Interviewer: What surface does this minibinder cover on its target, a Roadblock/LAMTOR2 domain-containing protein from Leotiomycetes?

The target: MDQSSPQSSWSTTMARLSSKAGVVATVVIDSSLGSVIQTSGHYSISHSKSSQSANSARPATENGLGQLATGSSDLEELAAMVWKYVKSTEALIADIDSEDEIKLLRLRTRKHELVIAPDPKYILVVVHEISGV

The starting binder: SEEERRRIARLEANALQILELRGGRIVYIYPDKDGRYMLASDDGEEVEIPKDKYERLKEAIKELLQ

Backbone model:
């Protein structure tokens, strides 16, 4: 149990990043593999065809609906995009000054702000809803 | 300084991306009027990002913004 997640330092950092108001989702990404380690919360990608709702909760033996992708597939898609973005940004910064190390990235979208804390082992992502203030 | 605060506020209003580096330096990436992408630091340095380096980043950002 502890062996699978002994990185309490990233858990503490994630807790502080996500303690602010307006946080709707979090994602932890393996920095090397780009795979999702942990998610929480809810995030919808509007161009995704994730229109499943509670009324399709029971298609257990349907052949035409073999996969019941829940909301976590949108977070996995977000994670893949973020991983590429982080790697591209790190390469850009290293080209300018190889001694610079990124501690935090903030990317503003139309409805959200992504706060990203890259690390050699893990990339932490907090999705923040943009409010009227 | 007041001029520095006004410059920073302008950068924050226009930046697509805001980066905090080790040591607390802040870097802003934004499009200028000519469609070129600039990297500006809070200490006053500004550098144009080479087009080929930015195109990969631009593609990733577009997917995130959709």
């Amino acid at each position: 149990m502890d062996q699978s997640s002994p990185q309490s330092s990233w858990s503490t950092t994630m807790a502080r990043l996500s303690s602010k108001a307006g946080v709707v989702a979090t994602v932890v990404i393996d920095s090397s593999l780009g795979s999702v380690i942990q998610t929480s919360g809810h995030y919808s990608i509007s161009h995704s065809k994730s229109s499943q709702s509670a009324n399709s909760a029971r298609p257990a033996t349907e052949n035409g609906l073999g996969q019941l992708a829940t909301g976590s597939s949108d977070l996995e898609e977000l994670a893949a995009m973020v991983w590429k973005y982080v790697k591209s940004t790190e390469a850009l910064i290293a080209d300018i000054d190889s001694e610079d190390e990124i501690k935090l990235l903030r990317l503003r979208t139309r409805k959200h702000e992504l706060v990203i804390a890259p690390d050699p082992k893990y990339i932490l992502v907090v999705v923040h809803e943009i409010s009227g203030v | 300084s007041e001029e520095e605060r006004r410059r920073i506020a302008r950068l924050e209003a226009n930046a697509l991306q805001i980066l905090e580096l080790r040591g607390g330096r802040i870097v802003y990436i934004y499009p200028d009027k000519d469609g070129r992408y600039m990297l500006a630091s809070d200490d006053g340095e500004e550098v144009e990002i080479p087009k080929d380096k930015y195109e990969r980043l631009k593609e990733a950002i577009k997917e995130l913004l959709q």

Designer: It covers an exposed strand and a neighbouring helix. The binder's first strand pairs with target Lys103 to Arg106, while its second helix lies against Met81, Tyr85 and Thr89. Residues numbered above 66 are the target's; the others are the binder's unless specified. All structures and outcomes here are computed, not measured.

Interviewer: Are isoleucine in place of Leu19 and Leu39, and methionine in place of Glu20, expected to increase affinity?

Designer: No, a decrease is expected. Ile19 adds target Thr89, Met20 rests against Leu104, and Ile39 against Ile96. The extra packing doesn't explain the loss.

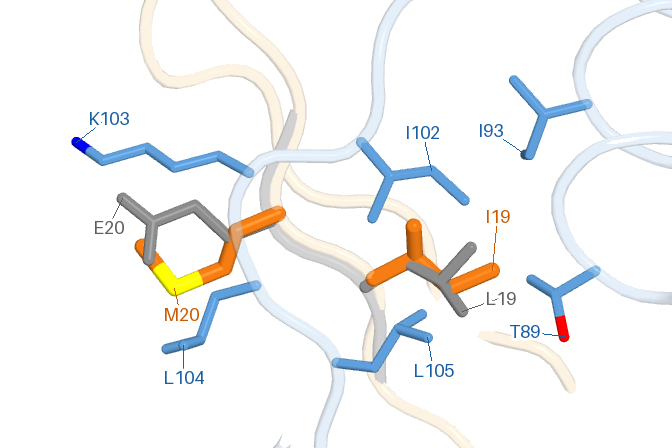
Isoleucine in place of Leu19 and methionine in place of Glu20 (old gray, new orange), with target Thr89, Ile93 and Ile102 to Leu105 (blue). Dashes in these pictures mark polar contacts in a single prediction; the description keeps to bonds found in a majority of the models.

Interviewer: Would leucine in place of Ile49 and Gln66, with glutamine in place of Lys53, improve our hit?

Designer: No, the predicted change is lateral. Position 53 trades its salt bridge to target Asp95 for a hydrogen bond, perhaps offset by Leu66's new backbone bond to Arg110. Leu49 still meets Leu92.

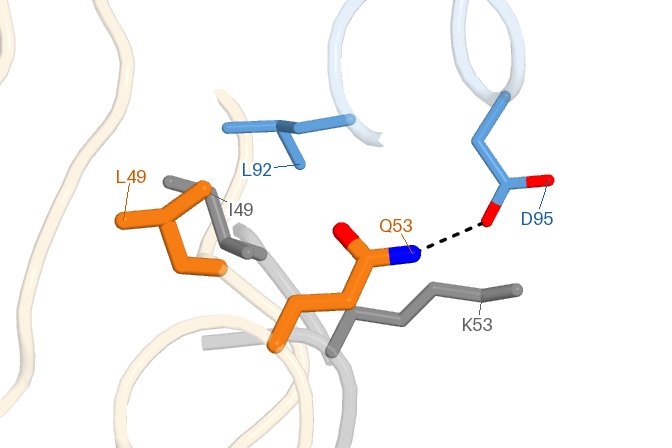
Glutamine in place of Lys53 and leucine in place of Ile49, with target Leu92 and Asp95.

Interviewer: How do alanine in place of Leu16 and threonine in place of Arg25 affect recognition?

Designer: Predicted recognition suffers. Ala16 gains backbone pairing with target Arg108, but short, neutral threonine loses the salt bridge to Asp100, which may matter more.

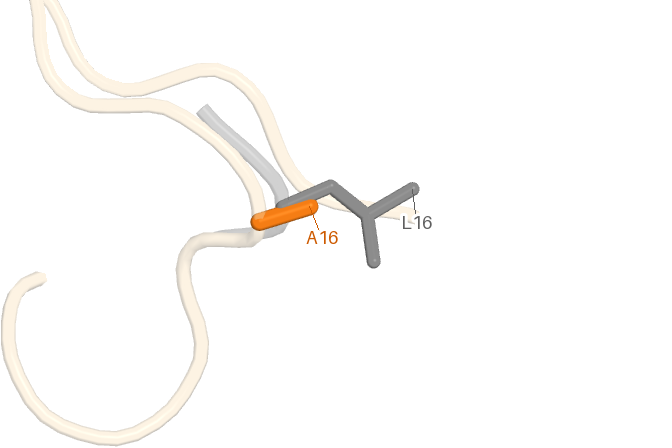
Alanine in place of Leu16.

Interviewer: Should methionine in place of Gln17, phenylalanine in place of Ile29 and tyrosine in place of Leu39 increase affinity?

Designer: No change is expected. These strand residues add packing against target Thr89, Leu92, Ile93 and Ile96, possibly balancing position 17's lost hydrogen bond to Tyr85.

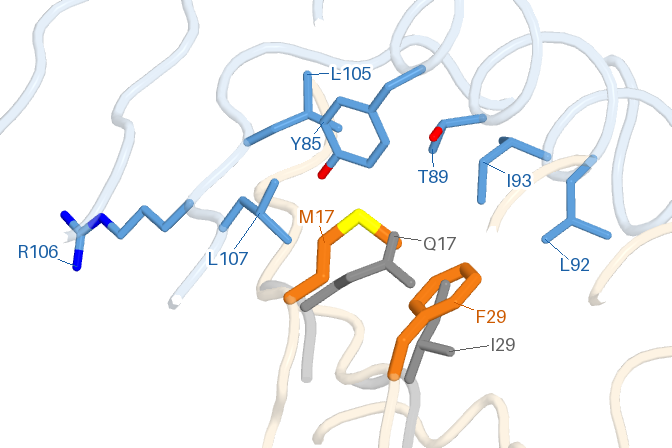
Methionine in place of Gln17 and phenylalanine in place of Ile29, with target Tyr85, Thr89, Leu92 and Ile93.

Interviewer: Would alanine in place of Ile18, leucine in place of Lys53 and asparagine in place of Leu64 improve the baseline?

Designer: No, a large setback is predicted, and the mutant cannot be placed reliably. Plausibly it misses Ile18's packing against target Arg106, the Asp95 salt bridge, and Leu64's hydrophobic contact with Met81, Tyr85 and Leu107.

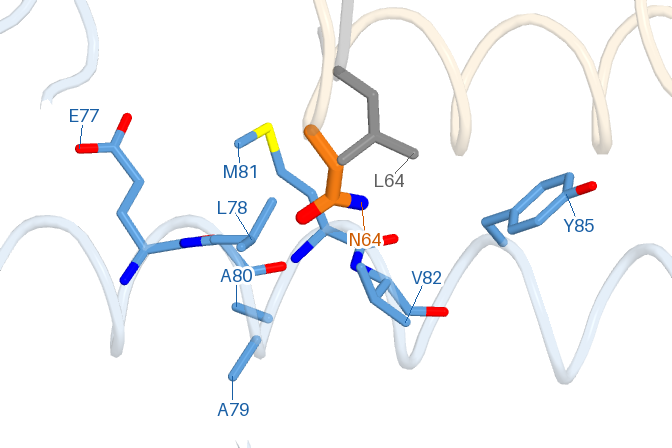
Asparagine in place of Leu64, laid onto the earlier pose, with target Leu78, Met81 and Tyr85.

Interviewer: What do serine in place of Gln17 and lysine in place of Ile61 do to recognition?

Designer: Predicted recognition improves greatly, making this the baseline. The smaller serine keeps the hydrogen bond to target Tyr85, while Lys61 reaches from the helix to Arg108's backbone. Either mutation could be responsible.

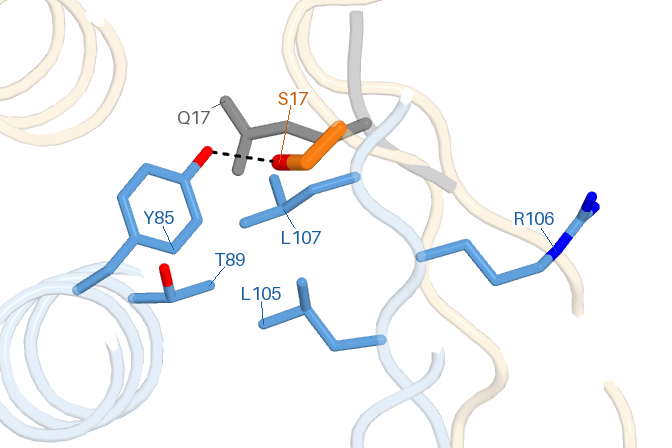
Serine in place of Gln17, with target Tyr85 and Thr89.

Interviewer: Are asparagine in place of Leu19 and Leu65, and glutamate in place of Ala60, expected to strengthen binding?

Designer: No, a large decrease is expected, with no dependable binding arrangement. The old side chains touch target Thr89, Ile93, Leu105, Thr109 and Tyr85, where burying polar replacements is probably costly.

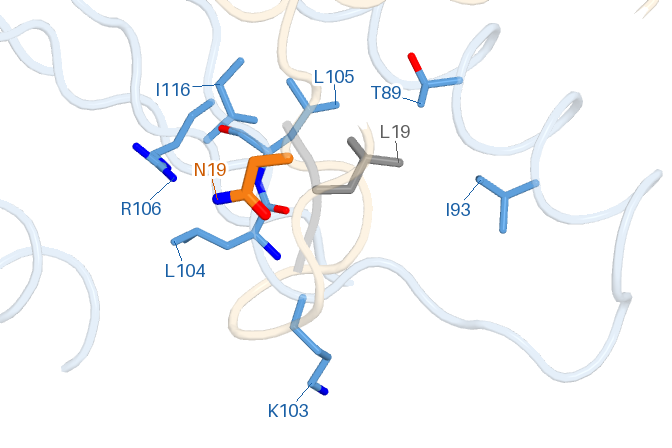
Asparagine in place of Leu19, laid onto the earlier pose, with target Thr89, Ile93 and Leu105.

Interviewer: Would lysine in place of Ile49 and arginine in place of Leu64 improve our hit?

Designer: No, a major setback is predicted. Position 49 leaves target Leu92, position 64 leaves Leu78 and Met81, and the binder shifts. These greasy patches seem unsuited to charges.

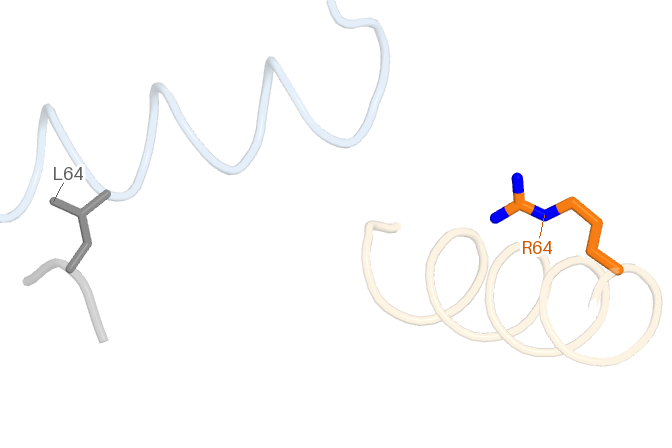
Arginine in place of Leu64, with the old binder laid onto the new pose.

Interviewer: How does recognition respond to arginine in place of Lys53 and glutamate in place of Arg56?

Designer: It improves in the prediction, so both helix mutations join the baseline. Arg53 keeps target Leu92 and the Asp95 salt bridge, Glu56 grazes Ser88, and Gln66 gains a hydrogen bond to target His47. Their contributions can't be separated.

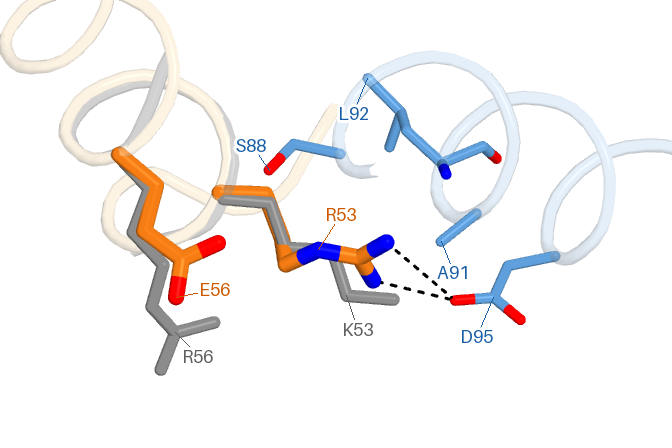
Arginine in place of Lys53 and glutamate in place of Arg56, with target Ser88, Leu92 and Asp95.

Interviewer: Should leucine in place of both Ile49 and Tyr54 raise affinity?

Designer: No, a large drop is expected. Leu49 retains target Leu92, and position 54 has no lasting target contact either way. Leu64 loses Leu78 and Leu114, suggesting an indirect effect.

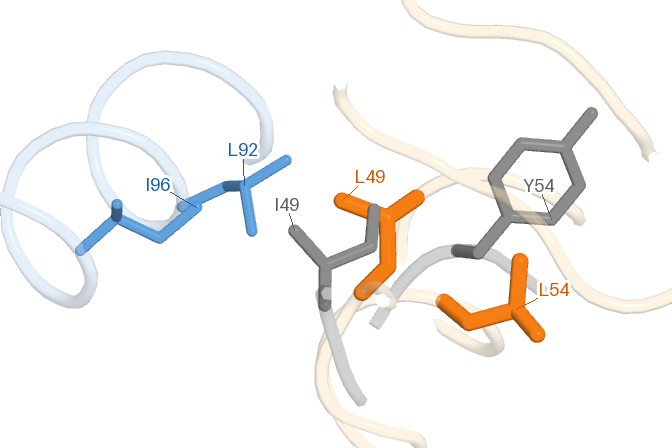
Leucine in place of Ile49 and Tyr54, with target Leu92 and Ile96.

Interviewer: Would arginine in place of Glu20 and glutamine in place of Arg53 be an improvement?

Designer: No, a setback is predicted. Arg20 preserves strand pairing and adds packing against target Leu104, but neutral Gln53 reduces the Asp95 salt bridge to a hydrogen bond. That may contribute, though an earlier mutant tolerates Gln53.

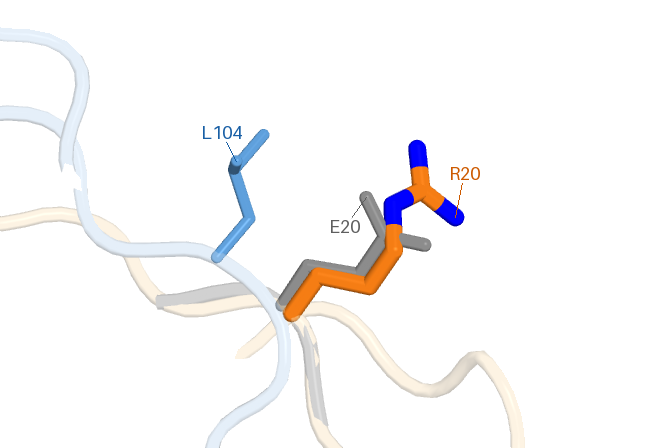
Arginine in place of Glu20, with target Leu104.

Interviewer: How do isoleucine in place of Leu57 and alanine in place of Leu65 affect recognition?

Designer: Modelled recognition suffers. Ile57 adds target Leu92, but little Ala65 only brushes Thr109. Hydrogen bonds to the backbone of Arg106 and Arg108 also vanish, perhaps loosening that end.

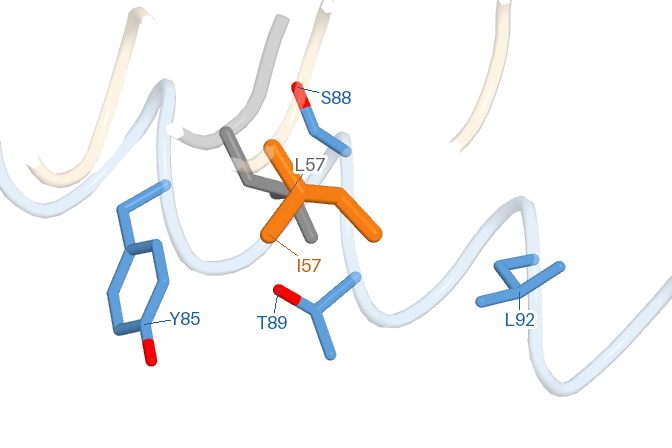
Isoleucine in place of Leu57, with target Tyr85, Ser88, Thr89 and Leu92.

Interviewer: Are methionine in place of Leu21 and leucine in place of Lys61 expected to increase affinity?

Designer: No, a decrease is expected. Met21 adds target Ile93 and Glu101, while Leu61 exchanges the Arg108 hydrogen bond for packing against Leu107. These contacts offer no clear explanation.

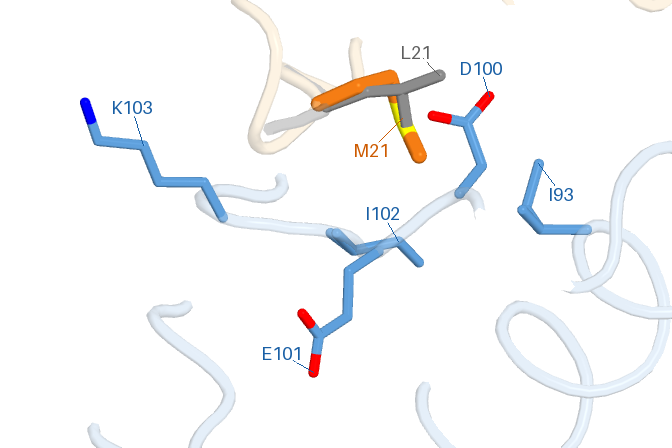
Methionine in place of Leu21, with target Ile93 and Asp100 to Lys103.

Interviewer: Would histidine in place of Arg22 and leucine in place of Ile49 improve the baseline?

Designer: No, a large setback is predicted. Leu49 still touches target Leu92. In its loop, His22 keeps the backbone bond to Glu101 but loses the salt bridge, a plausible cost of a mostly neutral side chain.

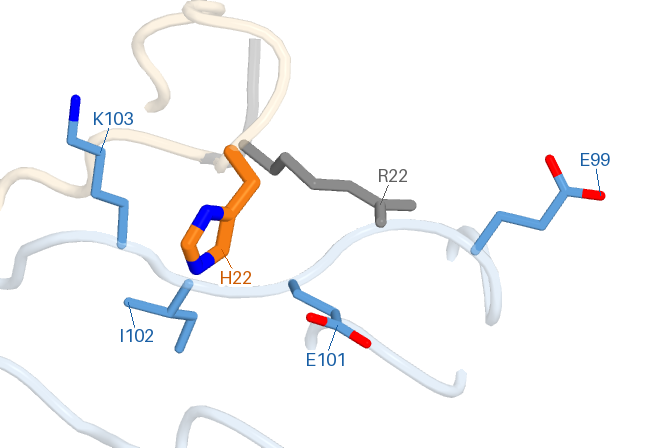
Histidine in place of Arg22, with target Glu101 and Lys103.

Interviewer: What happens to recognition with tryptophan in place of Leu16 and methionine in place of Ile18 and Leu57?

Designer: Predicted recognition suffers badly. Trp16 gains backbone pairing with target Arg108 and Met18 keeps Arg106, but Met57 loses Thr89, and Gln66 leaves target His47. The new shapes may fit less snugly.

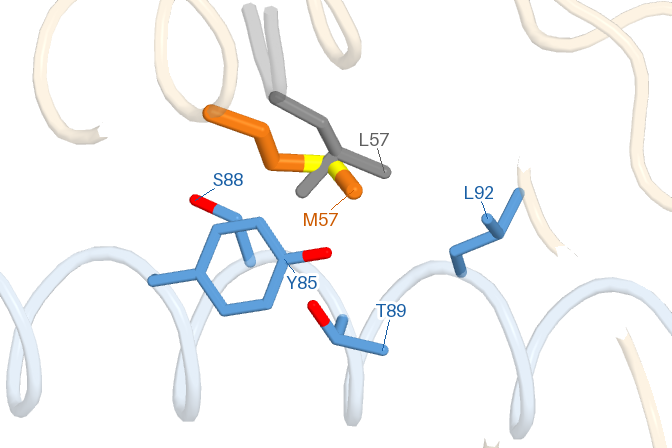
Methionine in place of Leu57, with target Tyr85, Ser88 and Thr89.

Interviewer: Should isoleucine in place of Leu19 and Lys61, with histidine in place of Asp52, increase affinity?

Designer: Yes, an increase is expected, and this becomes the baseline. Ile19 trades target Ile93 for Ile102. Ile61 gives up the Arg108 bond and nestles against Met81, Tyr85 and Leu107, while His52 makes no persistent contact. Hydrophobic fit may help, but no mutation is isolated.

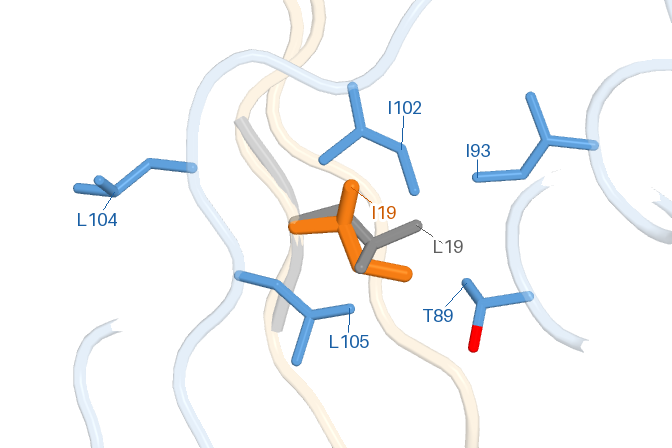
Isoleucine in place of Leu19, with target Thr89, Ile102 and Leu105.

Interviewer: Would serine in place of Gly23 and methionine in place of Leu65 improve our hit?

Designer: No, a severe setback is predicted. Met65 gains packing against target Arg108 and Thr109. Ser23 bonds to Asp100, but Arg25's salt bridge there disappears; the loop may need glycine's flexibility.

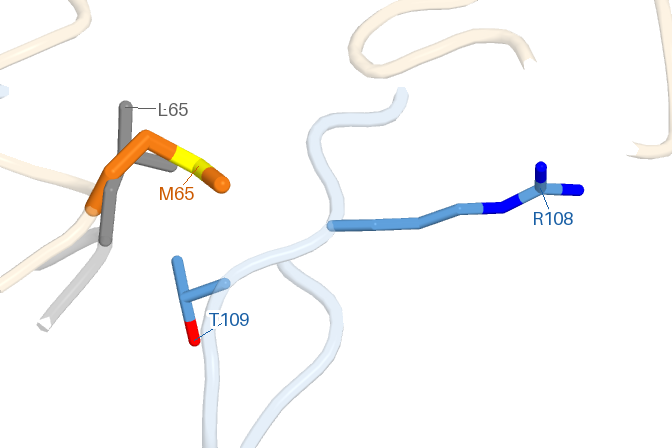
Methionine in place of Leu65, with target Arg108 and Thr109.

Interviewer: How does serine in place of Gly23 affect recognition alongside leucine in place of Ile49?

Designer: Predicted recognition suffers. Leu49 keeps target Leu92, while Ser23 again bonds to Asp100 and Arg25's bridge is lost. The repetition casts suspicion on serine.

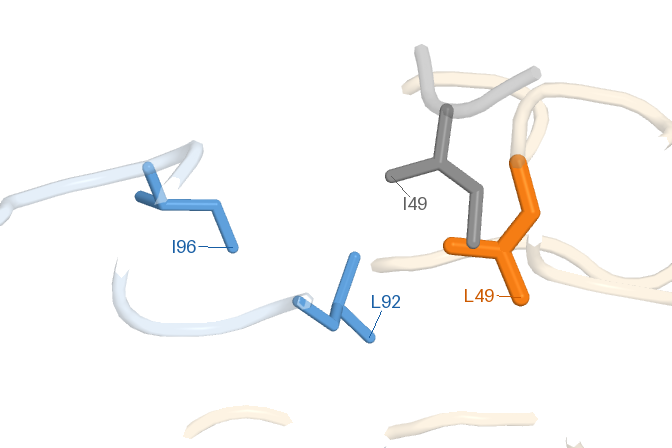
Leucine in place of Ile49, with target Leu92 and Ile96.

Interviewer: Are tryptophan in place of Tyr37 and leucine in place of Ile49 expected to raise affinity?

Designer: No change is expected. Position 37 stays off the interface, and Leu49 only skims target Leu92. Arg25's bridge goes here too, perhaps offset by new backbone bonds to Asp100.

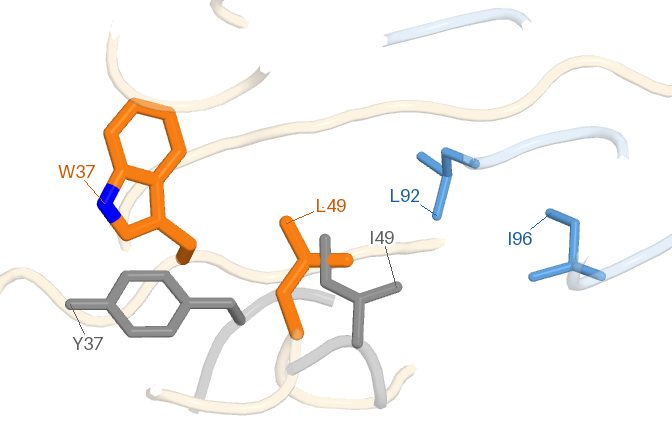
Leucine in place of Ile49 and tryptophan in place of Tyr37, with target Leu92 and Ile96.

Interviewer: Which design comes out best?

Designer: The one carrying Ser17, Ile19, His52, Arg53 and Glu56, with Ile61 restored. It is predicted to be far better than the start, with a confidently modelled interface.

Its sequence: SEEERRRIARLEANALSIIELRGGRIVYIYPDKDGRYMLASDDGEEVEIPKHRYEELKEAIKELLQ

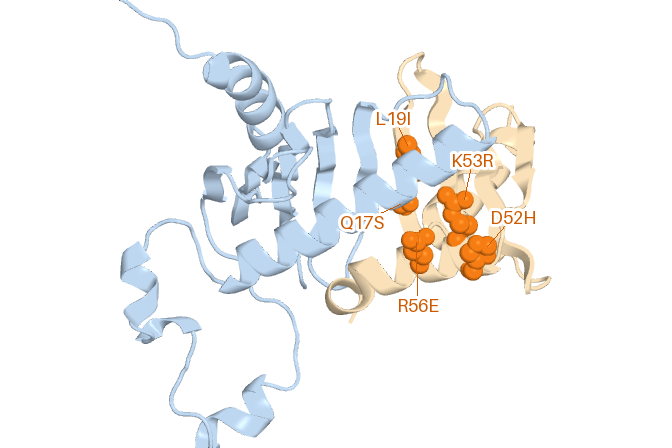
The final complex, target pale blue and binder pale orange, with side chains that differ from the start as orange spheres.

Interviewer: What does this target want from a binder?

Designer: The predictions favor backbone pairing from binder positions 18, 20 and 22 along the target's exposed edge, with a small hydrogen-bonding residue at 17 facing Tyr85. They favor aliphatic side chains at 19 and 21 around Ile102, at 49 against Leu92, and at 57, 61 and 64 along the helix bearing Met81, Tyr85 and Thr89. At the rim, arginines at 22, 25 and 53 complement Glu101, Asp100 and Asp95.

They disfavor polar or charged replacements at 19, 49 and 64, serine at 23, and generally the removal of those arginines. Because the mutations come in groups, these preferences are inferences, and added contacts alone don't guarantee better predicted binding.